The site on ArsD, an arsenical resistance operon repressor from Eubacteriaceae, poses a mixed chemical problem. A binder must cover cysteine-rich loops and a neighboring stretch of leucine, valine and proline while accommodating the polar and acidic groups among them.

Target sequence: MSKVEIFDPAMCCSTGVCGPGVDPELLRMATMVSNLVKLHKDVIRHNLSEEPQVYVDNAEVNTVLLNEGADSLPITLVDGEVYRKGSYPSNEELMEWTGTDRSEMAMAMLQEKLSKSSCCCGGDKGGDGGCCG

Starting 63-residue minibinder: NNHFYKYKKKKYRKKIKSFARKIKKYYYEAKKSPKNNKEYSKKIKLYIILFIEIIIQFIKILQ

Predicted complex (target, then binder):
């Protein structure tokens, strides 16, 4: 399970709701990171306006910033190595790097929808009788 | 809208002041010795890069 760190650019908010419009890419990132945190995955977002020292003190990030400027943001590190610059990772990349299965993610997203049930086998003790398969 | 923008302006104004103070501090630290100059010159460059980005975002809010 790898540690994923996302170094956001300067922005008014990380959720994608900034003023009159919604940025779908930022909303996607906020949703995905929230889901990964719920699954106890090691994923962290840093905000430039809140945590500038983190950008300055990280050797990989500061090297990219010195060589390429702030246009290199966002920067994504996986276990301290730069895996993506200038754009956010895909949901697939995030799941792959955090060691998150599609079934694990789907189960987390479906938990609140499975309140009506003749089937209750997810995540339960093995060997219980009467659950569907 | 007006309330959202007023809050954001105040927040960014504080951040700009904080960045300026940090750059000023590093500038004075860099002058203390050749070792400090090497160390803090890199930090100054980094903070200037980040400071410009904060200012650009603030200008966008003003528009």
């Amino acid at each position: 399970m790898s540690k994923v760190e996302i170094f956001d650019p300067a922005m008014c908010c990380s959720t994608g709701v900034c003023g009159p419009g919604v940025d779908p890419e930022l909303l996607r990132m906020a949703t995905m990171v929230s889901n990964l945190v719920k699954l106890h995955k090691d994923v962290i977002r840093h905000n430039l306006s809140e945590e500038p020292q983190v950008y300055v003190d990280n050797a990989e990030v500061n090297t990219v910033l010195l060589n390429e400027g702030a246009d290199s943001l966002p920067i994504t590190l996986v276990d301290g190595e730069v895996y993506r610059k200038g754009s956010y990772p895909s949901n697939e990349e995030l799941m792959e790097w955090t060691g998150t299965d599609r079934s694990e993610m789907a189960m987390a997203m479906l938990q609140e929808k499975l309140s009506k049930s003749s089937c209750c086998c997810g995540g339960d003790k093995g060997g219980d009788g009467g659950c569907c398969g | 809208n007006n309330h959202f923008y007023k809050y954001k302006k105040k927040k960014y104004r504080k951040k700009i002041k904080s960045f300026a103070r940090k750059i000023k501090k590093y500038y004075y630290e860099a002058k203390k010795s050749p070792k400090n100059n090497k160390e803090y010159s890199k930090k100054i460059k980094l903070y200037i890069i980040l400071f410009i980005e904060i200012i650009i975002q603030f200008i966008k809010i003003l528009q």

All structures and outcomes here are computed, and none is measured. Binder helix 1 initially lies along target C12, C18, G19, S49 and E50, while helix 2 covers target L48, P52, V56, L65, L66 and A70. Each step mutates the parent sequence, meaning the best binder so far.

## Step 1: I54F

Predicted binding by the I54F variant surpasses that of the parent sequence. On helix 2, isoleucine touches target L48 and S49, whereas phenylalanine retains only S49, and helix 1 also loses contacts. The ring may fill the space better, but the contacts do not explain the gain. I54F is carried forward.

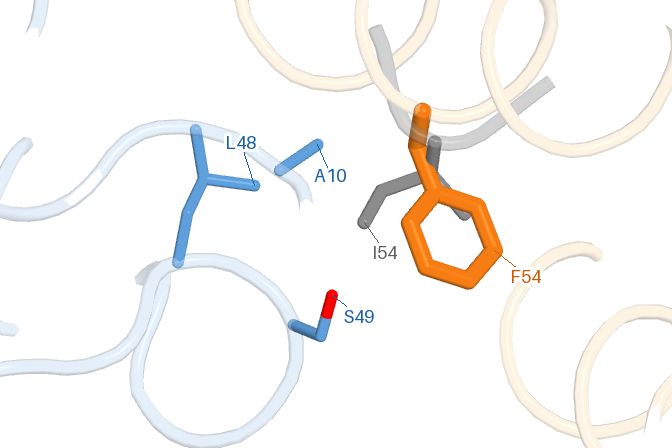
I54F beside target A10, L48 and S49, with the old side chain gray, the new one orange and target residues blue. Each close-up shows one of several predicted models, with close polar atoms joined by dashes; the description keeps to bonds found in a majority of the models.

## Step 2: K11E + Y47R

For K11E + Y47R, modelled affinity declines sharply, and the binder cannot be placed reliably. In the parent, K11 forms a salt bridge with target E50, and Y47 covers target P52, Q53 and V56, hydrogen bonding to Q53. Charge repulsion at E50 and loss of the aromatic cover are both plausible causes.

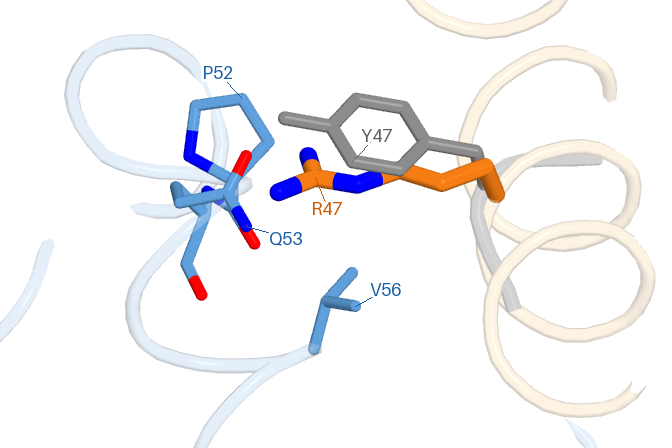
Y47R, overlaid on the parent's pose, with target P52, Q53 and V56.

## Step 3: K42T + K45I + E53Q

K42T + K45I + E53Q greatly reduces predicted binding and leaves the pose uncertain. Both parent lysines lie against target L66, with K42 also hydrogen bonding to target N62, and the shorter replacements may not reach. Binder E53 touches target A70 near the like-charged D71, but any benefit from neutralizing it is not evident in this combination.

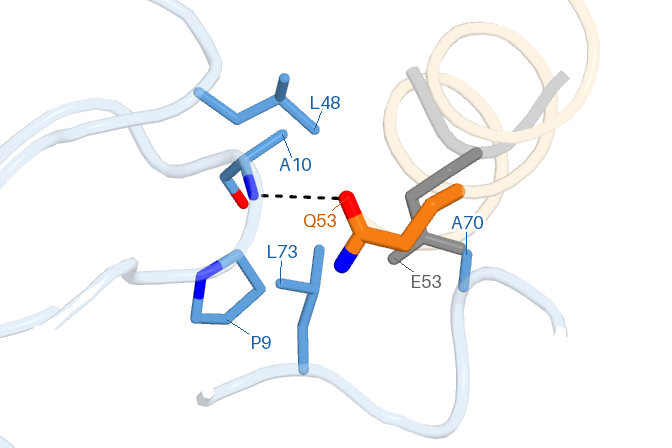
E53Q with target P9, A10, L48, A70 and L73.

## Step 4: K11R + K15R + K45E

In the K11R + K15R + K45E variant, the computed association is much weaker than in the parent, with no dependable pose. Binder K11 and K15 originally pair with target E50, and K15 also bonds to the target S49 backbone. Arginine preserves their charge but is bulkier, while K45E puts an acid beside target L66. These effects cannot be separated.

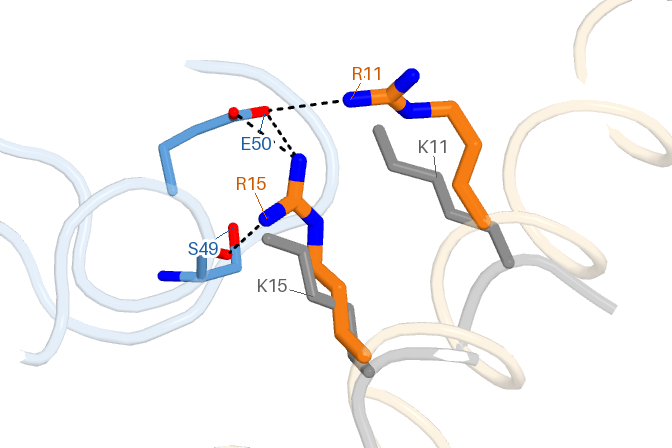
K15R and K11R with target S49 and E50.

## Step 5: F4L + L46K + F54Y

With F4L + L46K + F54Y, the binder is expected to engage the target far less readily, and its placement is unresolved. Parent F4 rests on target C18 and G19, F54 on target S49, and L46 among target V56, N62, L65 and L66. Burying lysine in that largely nonpolar patch is probably costly, although either other mutation may contribute.

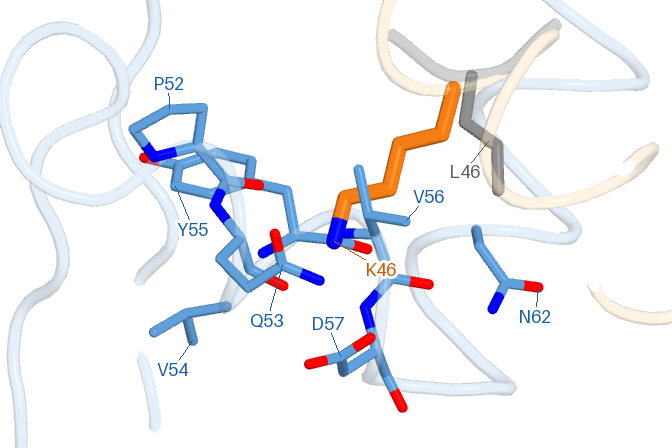
L46K, overlaid on the parent's pose, with the target stretch from P52 to D57 and N62.

## Step 6: K8E + F19Y + F54I

Predicted binding by K8E + F19Y + F54I trails that of the parent. Binder position 8 only grazes target C12 with either residue. Y19 keeps the contact with target P52 and adds a hydrogen bond to the target L48 backbone, while I54 still meets target S49. Undoing the first step may outweigh the new bond.

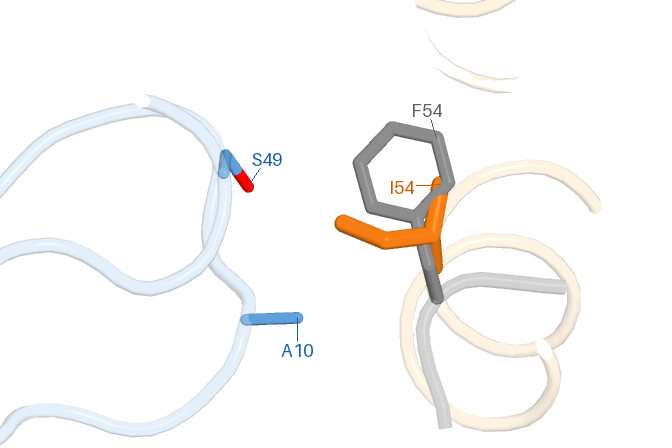
F54I with target A10 and S49.

## Step 7: K15S + S18L + F58W

For K15S + S18L + F58W, modelled affinity improves greatly. Binder S15 gives up the salt bridge to target E50 but retains the S49 backbone hydrogen bond. Two positions without stable contacts join the interface: L18 meets target P52, and W58 lies against target M11 and C12 while hydrogen bonding to S49.

The pose shifts, bringing binder F4 to target P20 and binder F19 to target L48. Broader nonpolar coverage probably helps, although no mutation is isolated. All three are carried forward.

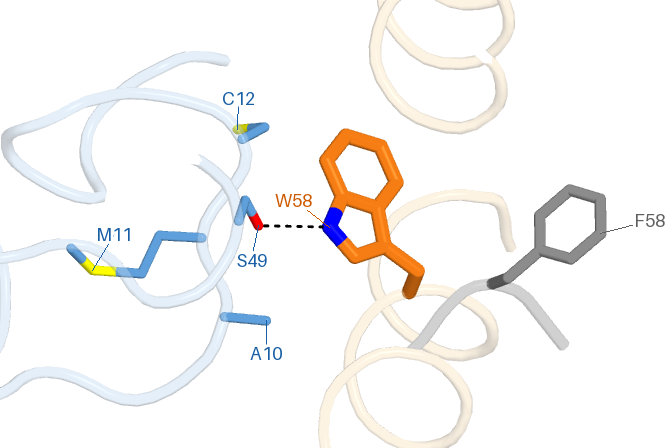
F58W with target A10, M11, C12 and S49.

## Step 8: Y47I + F54W

Y47I + F54W sharply reduces predicted binding, and no reliable pose emerges. Isoleucine cannot reproduce the hydrogen bonds from binder Y47 to target Q53, and offers less surface to P52 and V56. Tryptophan may also be too large where binder F54 now fits against target A10 and S49.

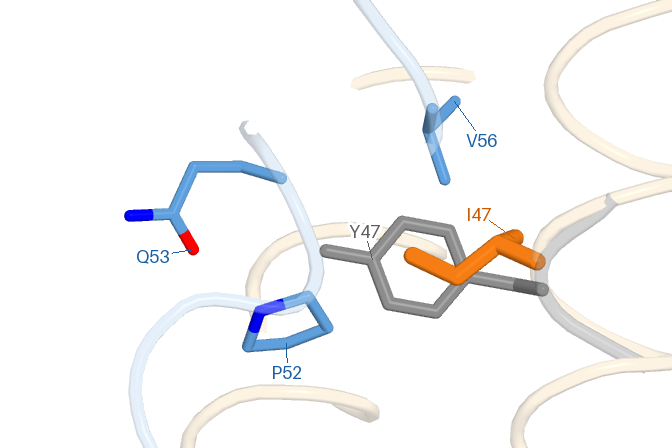
Y47I with target P52, Q53 and V56.

## Step 9: L50H

In the L50H variant, the computed association is much weaker, and the binder's position is uncertain. Parent L50 sits on helix 2 against target L48, Y55 and L65. This single mutation suggests that the hydrophobic pocket tolerates a polar imidazole ring poorly.

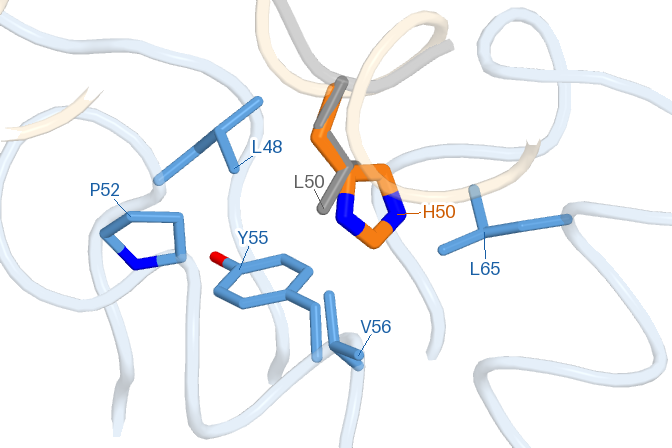
L50H, overlaid on the parent's pose, with target L48, P52, Y55, V56 and L65.

## Step 10: L46M

With L46M, the binder is expected to engage the target less readily. Methionine keeps leucine's contacts with target V56, N62 and L66 and adds L65, but binder Y26 and Y47 lose hydrogen bonds to target Q53. Branched, less flexible leucine may suit this patch better despite its shorter reach.

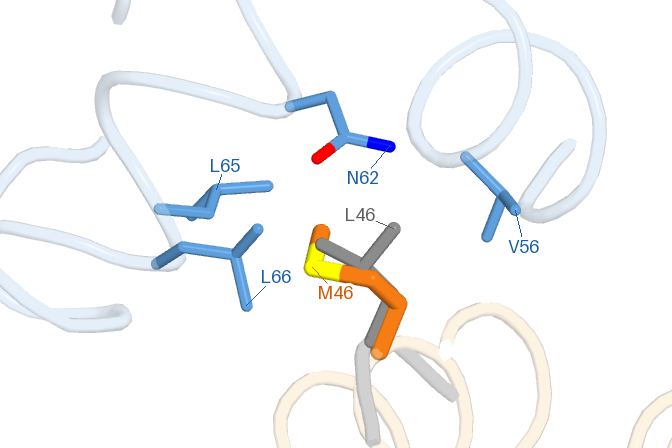
L46M with target V56, N62, L65 and L66.

## Step 11: E53L

Predicted binding by the E53L variant falls far below that of the parent. Leucine preserves the contacts with target L48 and A70 and removes the like charge near D71. Binder I49 loses target A70, but other contacts form, so the size of the decline remains unexplained.

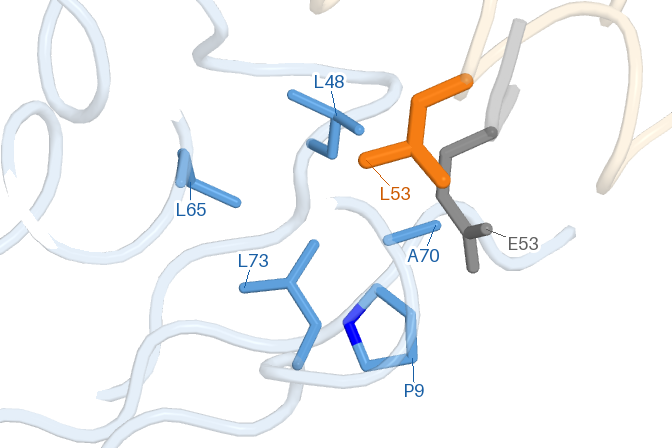
E53L with target P9, L48, L65, A70 and L73.

## Step 12: K42R

For K42R, modelled affinity shows no clear departure from the parent. Arginine maintains the contact with target L66 and adds a hydrogen bond to target N62, which may merely replace bonds to water. The parent keeps K42.

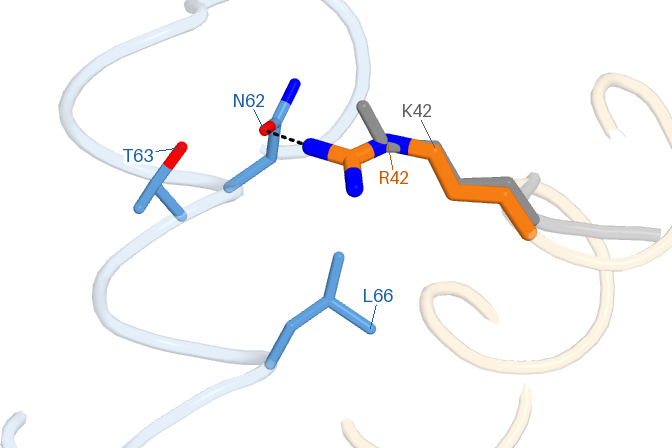
K42R with target N62, T63 and L66.

## Step 13: I49F + E53K

I49F + E53K greatly reduces predicted binding and leaves no trustworthy pose. Parent I49 touches target L66 and A70, where phenylalanine may crowd the surface. Lysine at binder position 53 could in principle complement target D71, but the pair shows no such benefit.

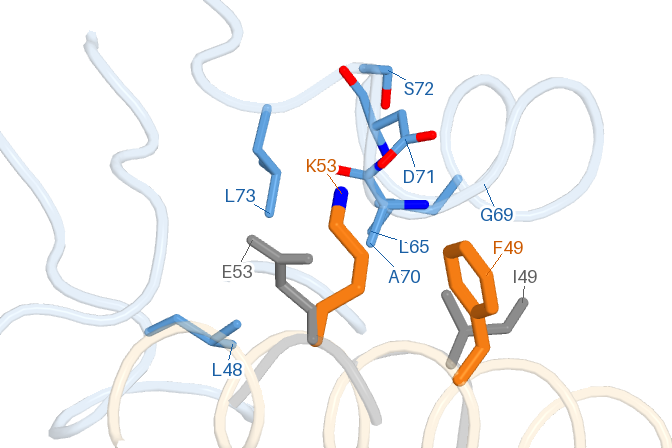
I49F and E53K, overlaid on the parent's pose, with target L48, L65 and the stretch from G69 to L73.

## Step 14: Y5R + K22L

In the Y5R + K22L variant, the computed association is stronger than in the parent. Binder position 5 has no stable contact before or after, and L22 only brushes target P52 and Q53, where lysine brushed Q53. Elsewhere, binder Y7 bonds to the target C12 backbone and binder K43 pairs with target D57, while hydrogen bonds to Q53 disappear. The gain may therefore be indirect. Both mutations are carried forward.

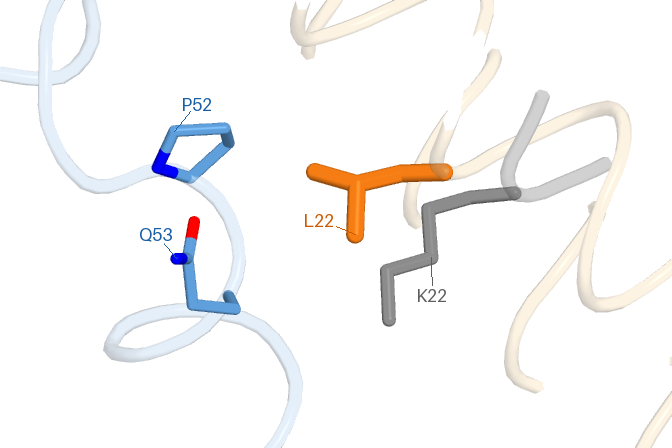
K22L with target P52 and Q53.

## Step 15: K38A + Q57R

With K38A + Q57R, the binder is expected to engage the target less readily. Position 38 stays off the interface, while R57 extends glutamine's contact with target A10 to P9. Binder F4 loses target P20 and binder Y7 loses its hydrogen bond to target C12, so the decline may reflect a less favorable seating of helix 1.

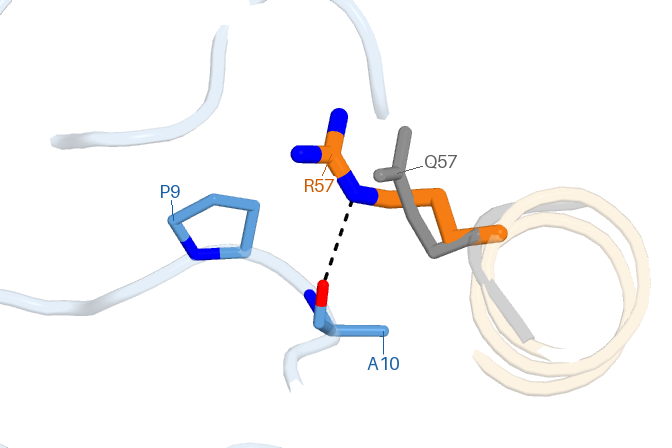
Q57R with target P9 and A10.

## Step 16: K8L + K42Q + E53D

Predicted binding by K8L + K42Q + E53D trails that of the parent. Binder L8 meets target C12 more fully, but Q42 only grazes target L66, and the shorter D53 keeps target A70 while losing L48. Binder F4 also leaves target G19 and P20. These losses plausibly outweigh the added contact.

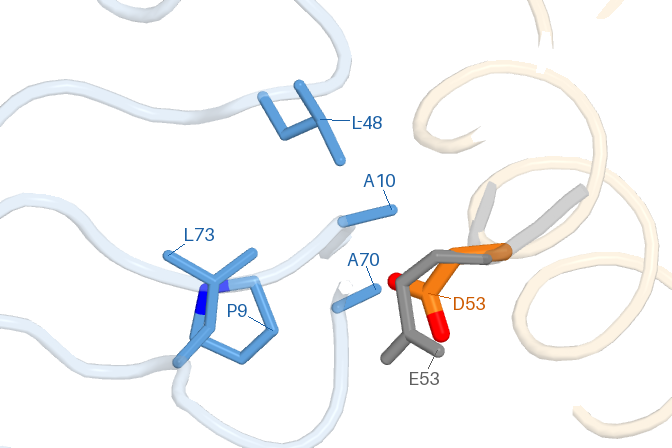
E53D with target P9, A10, L48, A70 and L73.

## Final design and site preferences

The best design is the step 14 variant, which carries Y5R + K15S + S18L + K22L + I54F + F58W. Its interface is confidently modelled, and its predicted binding is far better than at the start.

Final sequence: NNHFRKYKKKKYRKSIKLFARLIKKYYYEAKKSPKNNKEYSKKIKLYIILFIEFIIQWIKILQ

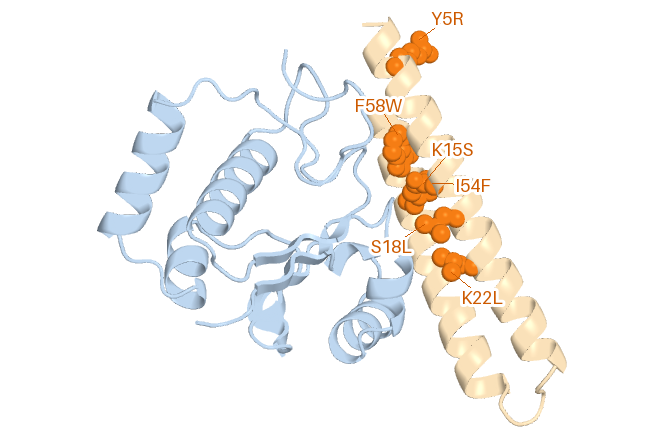
The final complex, with the target pale blue, the binder pale orange and side chains that differ from the start as orange spheres.

The predictions favor a hydrophobic center on binder helix 2, with leucine at 46 and 50 against target V56, L66, L48 and L65, and phenylalanine at 54 against target A10 and S49. The favored design also has Y47 over target P52 and V56, and W58 touching target C12 and hydrogen bonding to S49. On helix 1, nonpolar F4 covers target C18 to P20, and L18 and F19 cover target P52. Support for S15, L18 and W58 applies to them as a group.

Around this center, the best model pairs binder K11 with target E50 and binder K43 with target D57, while binder Y7 and S15 bond to the target backbone. Lysine or arginine serves at binder position 42. Glutamate is preferred at 53 despite the nearby target D71, since every variant replacing it ranks lower, although only leucine is tested alone.

The clearest mutations to avoid are L50H, E53L and L46M. Lysine at 46, replacement of Y47 and larger rings at 54 are also suspect, but occur only in combinations. An added contact or a relieved charge clash does not by itself ensure better predicted binding.